# Fitting a minibinder to a Geoglobus DUF2240 protein

How do you cover an oily surface that has charges around its edge? That is the problem posed by this site on a DUF2240 family protein from Geoglobus, where leucines, isoleucines and a phenylalanine lie beside acidic and basic side chains and exposed loop backbone.

Target: MLKPTIASAFRSKGKKKMDRKELTYTLSFDLKYFSHETSKKVVDLAEKKGLLSEEDGLLTPSFSFEDIDVPPGFKPDVNRIFRSEDVFERLLDEISLKLGKERADVIREINTRQMELGNILDGEVVAILYALENGIDVRNYIGEVEEEIFKK

Starting binder: SDDDEKLERLFERIFKAFRDAKKAGIENPAAAALLEIRKGKKDGIIDDDMVSLILNVVFLLQMYVEYGDDDDDDDDDYEDIFYSLFRKVLEKRQ

The predicted pose of the binder on its target:
């Protein structure tokens, strides 16, 4: 989903490089794929996933965007773009960043906490509990974790 | 159904245990509710999968409370959250 979205933006402008502001405007105002704020988040996500690289203040796709199949009338699904990531993986990344700990150490400590609780809680729930116990604010994840609990 | 009524009464006991623990200043109210959850399993009201689901729900409720406003004047604010989650538990059982 994300590769066709990025490819569409760069192909619509006929450019190999765009600054962050221009790419955001292309997604929001020119293509009308997302609101302006959502477009900023999509650009950040694409960079985090390694689909965009920055060179002298310009963003460049890290893949051959010209070969991507973008069907006529393509319109990305916002929910699939952001819900296609594992909530647990995103929680780990944020906790690791804010604590200044390696991801593997955070995983190990979360797993230890899960075992102490009898292995009956979902990993996402334990990750939020771990964040709370360490003073990390991840309240924006609670709703998504609720959704994950009831999916099974 | 009769099974749904038993589950509803169990949830009322679980919520009461959580609320009583929070009012008593217990640091982990979700853990205080565990006794009622275990009793529900012993009485045959819920199975192991349901124990797991309900415990995740009670810990999630605690997280809503802990990250919420620090003003504790209105203990009923999280009651709506609990019964919303409880309704989802009933739906998932089906």
């Amino acid at each position: 989903m994300l590769k066709p979205t990025i490819a569409s933006a760069f192909r619509s402008k006929g450019k190999k490089k765009m600054d962050r502001k221009e790419l955001t405007y292309t997604l929001s105002f020119d293509l009308k794929y997302f609101s302006h704020e959502t477009s900023k988040k999509v650009v950040d996500l694409a960079e985090k996933k390694g689909l965009l690289s920055e060179e002298d203040g310009l963003l460049t796709p890290s893949f051959s965007f010209e070969d991507i199949d973008v069907p006529p009338g393509f319109k990305p699904d916002v929910n699939r773009i952001f819900r296609s990531e594992d909530v647990f993986e995103r929680l780990l990344d944020e906790i690791s960043l804010k604590l200044g700990k390696e991801r593997a150490d955070v995983i190990r400590e979360i797993n230890t906490r899960q075992m102490e609780l009898g292995n009956i809680l979902d990993g996402e729930v334990v990750a939020i509990l771990y964040a709370l116990e360490n003073g990390i604010d991840v309240r924006n994840y609670i709703g998504e974790v609720e959704e994950e609990i009831f999916k099974k | 159904s009769d099974d749904d009524e038993k589950l509803e009464r169990l949830f009322e006991r679980i919520f009461k245990a959580f609320r009583d623990a929070k009012k008593a200043g217990i640091e982990n109210p979700a853990a205080a509710a565990l006794l009622e959850i275990r009793k529900g399993k012993k009485d045959g009201i819920i199975d192991d999968d349901m124990v797991s689901l309900i415990l995740n729900v009670v810990f999630l409720l605690q997280m809503y409370v802990e990250y919420g406003d620090d003003d504790d004047d209105d203990d009923d604010d999280y009651e709506d959250i609990f019964y919303s989650l409880f309704r989802k538990v009933l739906e998932k059982r089906q």

The 94-residue binder meets the site with its third and fourth helices. Every verdict here is computed from the interface of a predicted structure, so neither structures nor outcomes are measured.

## Glu66 to Thr

Changing the binder's Glu66 to Thr scores below the starting design. Both side chains rest against target Leu132 from helix 3, while elsewhere binder Leu85 loses touch with target Phe150. Threonine branches close to the backbone, which may suit this helix poorly.

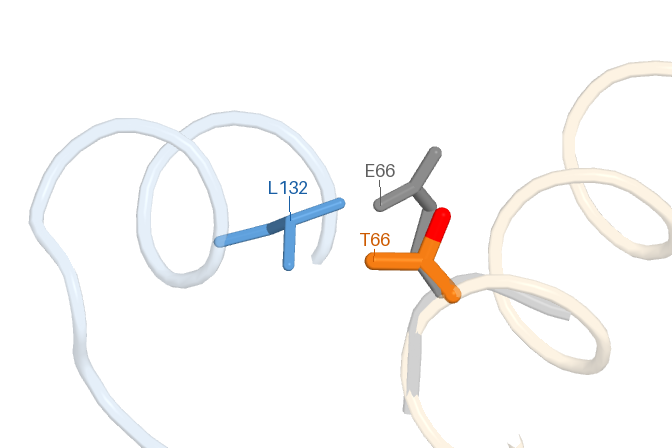
Glu66 to Thr beside target Leu132, with the old binder overlaid on the new pose, the old side chain gray, the new one orange and the target blue. Here and below, any dashes link polar atoms that lie close in one sampled model; the text counts only contacts that most of the models share.

## Tyr67 to Ala

Tyr67 to Ala also scores below the start. In helix 3, the tyrosine lies against target Leu132, Asp137, Arg139 and Ile142 and hydrogen bonds to the backbone of Ile136. Alanine keeps only the contacts with Arg139, including a backbone hydrogen bond, and probably leaves this patch underfilled.

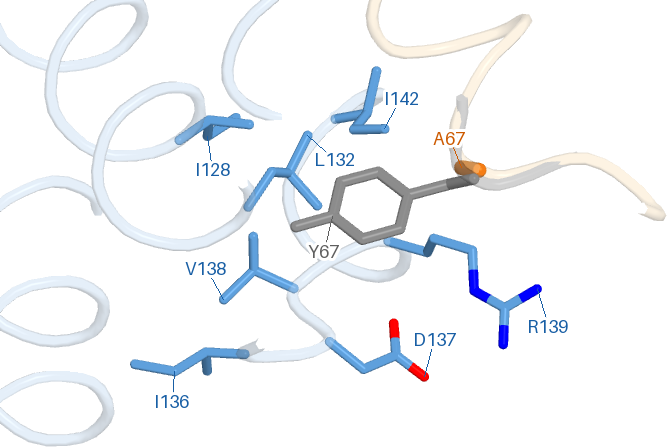
Tyr67 to Ala among target Leu132, Ile136, Asp137, Arg139 and Ile142.

## Tyr64 to Trp

With Tyr64 to Trp in helix 3, the candidate scores below the starting design. Tyrosine touches target Ile142 and hydrogen bonds to Glu146. Tryptophan's bulk or missing hydroxyl could be responsible, but the candidate cannot be placed reliably enough to tell.

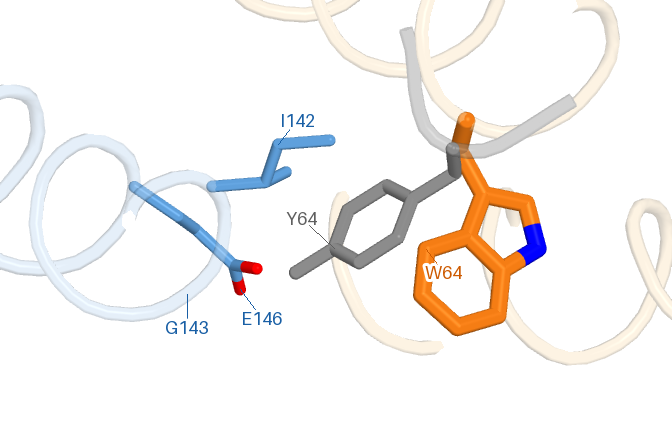
Tyr64 to Trp near target Ile142, Gly143 and Glu146.

## Leu60 to Met and Lys92 to Ala

Together, Leu60 to Met and Lys92 to Ala score below the start. Methionine keeps leucine's contacts with target Ile142, Glu146 and Ile149 and adds Val125 and Val145. In helix 4, alanine gives up lysine's packing and hydrogen bond with target Lys152 and only grazes Phe150. That loss may outweigh the added packing, though neither edit is tested alone.

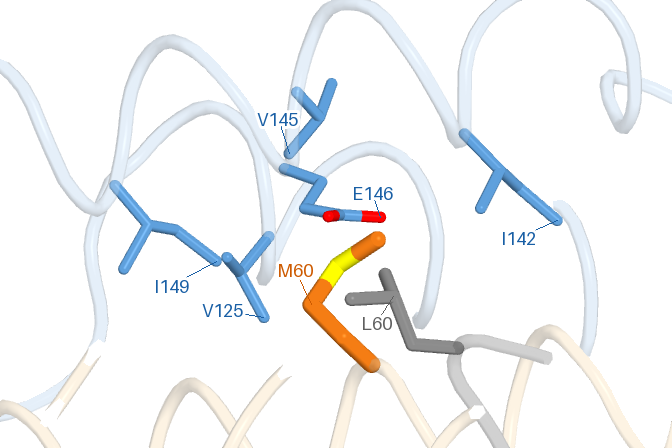
Leu60 to Met among target Val125, Ile142, Val145, Glu146 and Ile149.

## Met63 to Arg

Met63 to Arg scores far below the starting design. Methionine reaches from helix 3 to target Val125, Ile128 and Leu129, all hydrophobic. The new pose is uncertain, but burying a charge among those side chains would probably be costly.

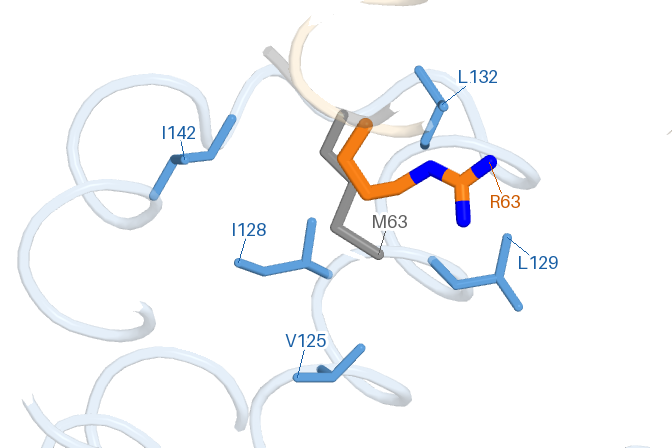
Met63 to Arg facing target Val125, Ile128 and Leu129.

## Asn56 to Val and Lys88 to Ile

The candidate carrying Asn56 to Val and Lys88 to Ile scores far below the start. Binder Asn56 hydrogen bonds to the target backbone at Ile120 and Asp122, and Lys88 forms a salt bridge with target Glu146. No dependable pose emerges. Neither replacement has a side chain that can make such bonds, so either loss could matter.

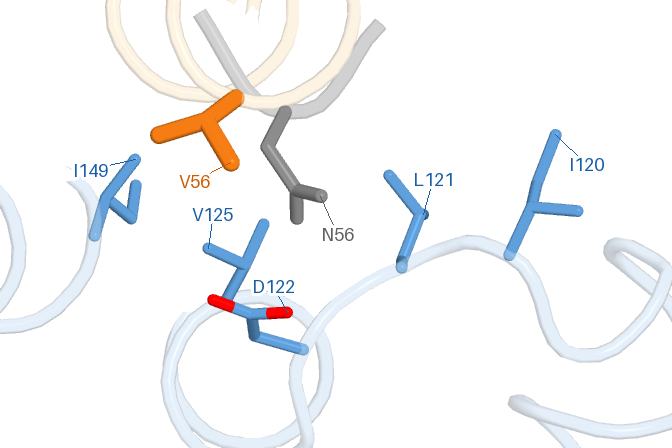
Asn56 to Val, overlaid on the earlier pose, near target Ile120, Leu121 and Asp122.

## Leu60 to Phe

Leu60 to Phe lands far below the starting design. Leucine sits in the middle of the interface against target Ile142, Glu146 and Ile149. A rigid ring may be too large for that space, although the modelled placement is too doubtful to show a clash.

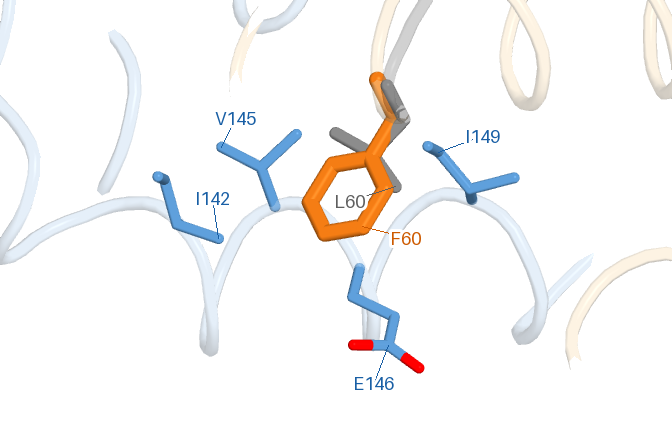
Leu60 to Phe beside target Ile142, Val145, Glu146 and Ile149.

## Tyr64 to Leu and Lys92 to Arg

Pairing Tyr64 to Leu with Lys92 to Arg scores below the start. Leucine cannot reproduce tyrosine's hydrogen bond to target Glu146, while arginine keeps the charge but alters the shape of a residue touching target Phe150 and Lys152. With both changed and no trustworthy pose, the cause stays open.

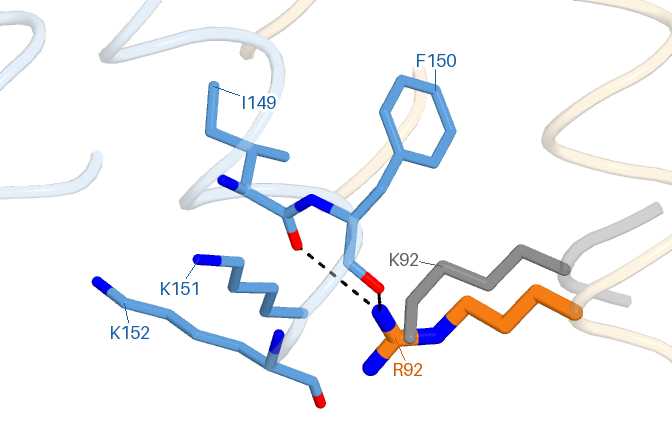
Lys92 to Arg near target Phe150, Lys151 and Lys152.

## Tyr67 to Asp

Tyr67 to Asp scores below the starting design. The ring's broad contact, from target Leu132 to Ile142, shrinks to a brush against Arg139. An acid might seem a natural partner for that arginine, but no salt bridge appears to offset the lost packing.

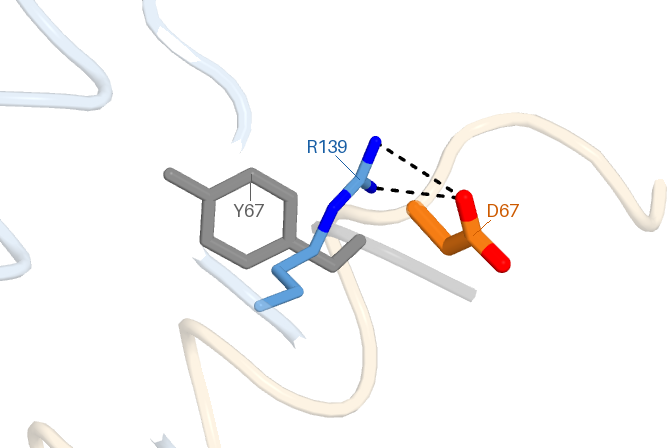
Tyr67 to Asp beside target Arg139, with the old binder overlaid on the new pose.

## Tyr67 to Thr

Changing Tyr67 to Thr likewise scores below the start. Threonine still reaches target Leu132, Arg139 and Ile142, but loses Asp137 and the hydrogen bond to Ile136. The position seems to favor tyrosine's combination of a long, flat body and a polar tip.

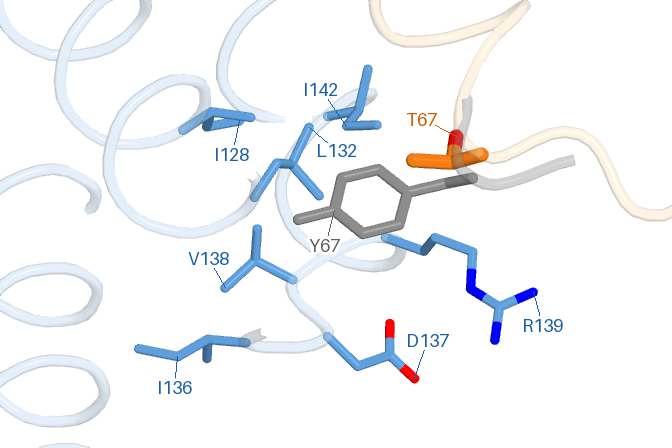
Tyr67 to Thr among target Leu132, Ile136, Arg139 and Ile142.

## Leu53 to Phe

Leu53 to Phe scores above the start and becomes the best design so far. From helix 3, leucine touches target Phe150, whereas phenylalanine also reaches Ile149, which binder Asn56 no longer contacts. The larger ring plausibly covers this hydrophobic stretch more fully.

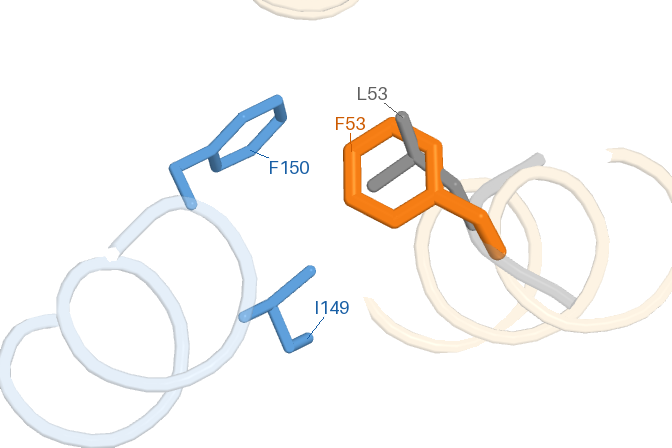
Leu53 to Phe beside target Ile149 and Phe150, with the old binder overlaid on the new pose.

## Met63 to Leu and Lys92 to Tyr

Added to the Phe53 design, Met63 to Leu and Lys92 to Tyr score far below it. In that design, Met63 nestles among target Val125, Ile128, Leu129 and Ile142, while Lys92 merely skims target Lys151 and Lys152. Branched leucine may fit less well than flexible methionine, but the pose is unresolved and the tyrosine could also be responsible.

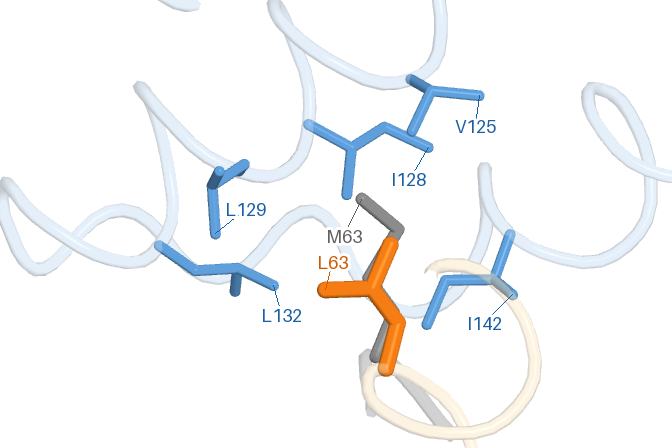
Met63 to Leu among target Val125, Ile128, Leu129 and Ile142.

## Phe59 to Tyr

Phe59 to Tyr scores above the best design so far and is carried forward with Phe53. Either ring lies against target Leu121, Val125 and Leu129 from helix 3. The added hydroxyl shows no hydrogen bond to the target, so the contacts do not explain the gain.

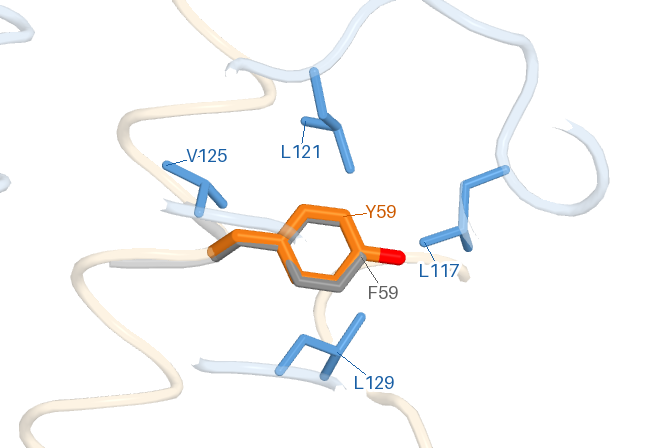
Phe59 to Tyr near target Leu117, Leu121, Val125 and Leu129.

## Val57 to Ala

Trimming Val57 to Ala scores below the best design so far. Valine rests against target Phe150, which alanine hardly reaches. Binder Leu85 also loses Phe150, and Leu60 loses target Ile149. Despite some new contacts elsewhere, the smaller side chain may loosen the packing here.

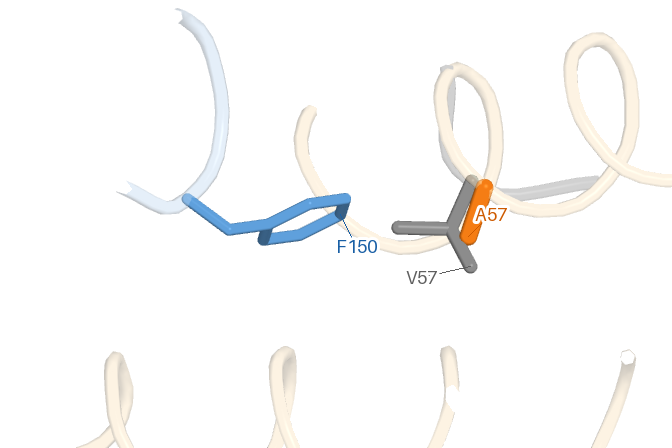
Val57 to Ala beside target Phe150, with the old binder overlaid on the new pose.

## Ser52 to Gln and Tyr67 to Lys

Ser52 to Gln combined with Tyr67 to Lys scores far below the best design so far. The original residues hydrogen bond to the target backbone at opposite ends of the site, serine to Ile120 and tyrosine to Ile136. Both anchors may be disturbed, though the candidate has no reliable pose to confirm it.

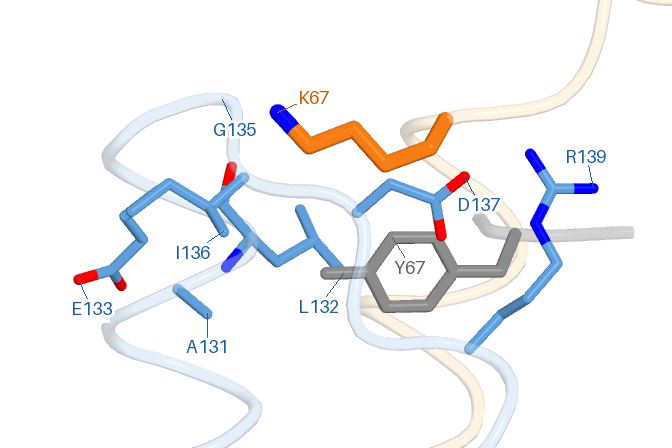
Tyr67 to Lys, overlaid on the earlier pose, near target Leu132, Ile136, Asp137 and Arg139.

## Glu66 to Ala and Lys88 to Arg

With Glu66 to Ala and Lys88 to Arg, the candidate scores above the best design so far, and both edits stay. Alanine keeps the contact with target Leu132. Arginine retains lysine's contact with target Phe150 and salt bridge to Glu146, then adds a bridge to Glu147. Its broad charged group may help, as may alanine's preference for helices, which threonine lacks, but their shares cannot be separated.

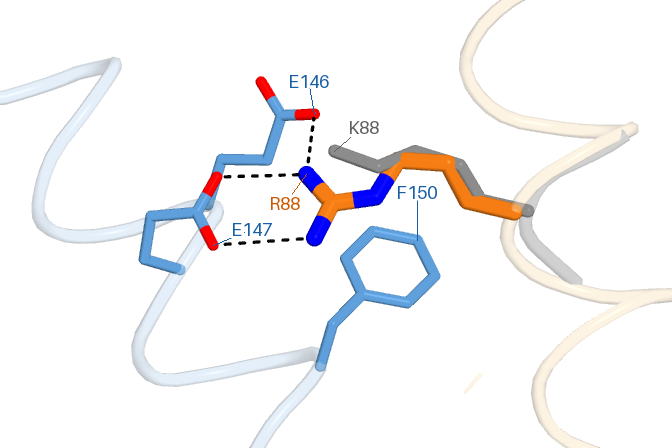
Lys88 to Arg beside target Glu146, Glu147 and Phe150.

## Leu55 to Ser

Leu55 to Ser scores below the best design so far. Leucine covers Ile120 and Leu121 in a target loop, while serine reaches only Ile120. Binder Tyr59 also loses target Val125. A small polar residue is probably poor cover for this oily loop.

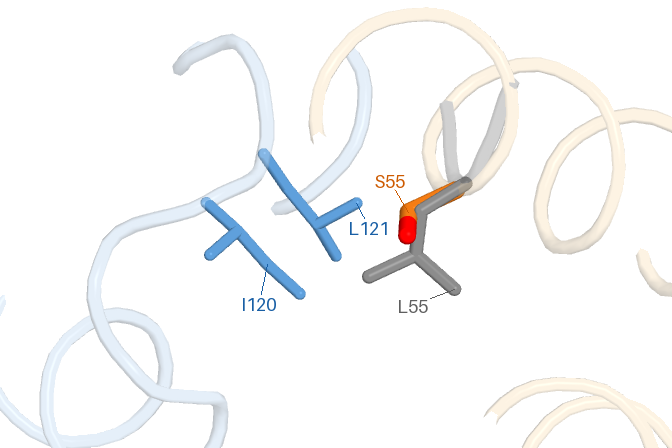
Leu55 to Ser beside target Ile120 and Leu121.

## What this target wants

The best design overall carries Leu53 to Phe, Phe59 to Tyr, Glu66 to Ala and Lys88 to Arg. It scores far above the start, and its interface is predicted with confidence.

Final binder: SDDDEKLERLFERIFKAFRDAKKAGIENPAAAALLEIRKGKKDGIIDDDMVSFILNVVYLLQMYVAYGDDDDDDDDDYEDIFYSLFRRVLEKRQ

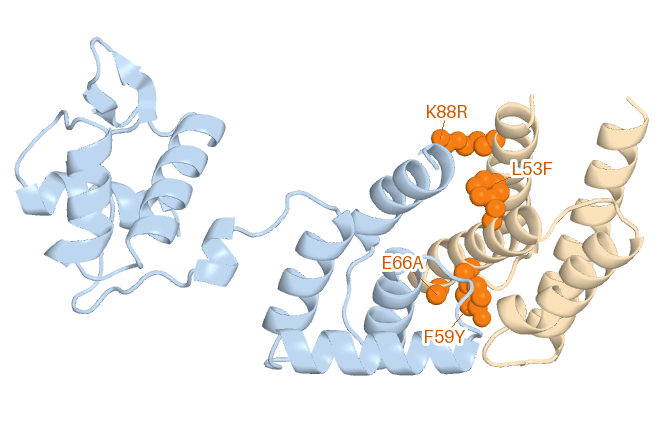
The final complex, with the target pale blue, the binder pale orange and the side chains that differ from the start as orange spheres.

The predictions favor a closely fitted hydrophobic face on binder helix 3. That means leucine at 55 against the target's Ile120 and Leu121, leucine at 60 and methionine at 63 in the center, phenylalanine at 53 over target Ile149 and Phe150, and tyrosine at 59. Valine is preferred to alanine at 57, although it is not among the final model's contacts.

Around that face, the favored design keeps its polar anchors. Binder Ser52, Asn56 and Tyr67 bond to the target backbone, Tyr64 bonds to target Glu146, and Arg88 reaches from helix 4 to target Glu146 and Glu147. Support for the choices at 52, 56, 66, 88 and 92 comes only from paired edits, so it is less direct.

The predictions argue against arginine at 63, bulkier rings at 60 or 64, threonine at 66, and shrinking the side chains at 55, 57 or 67.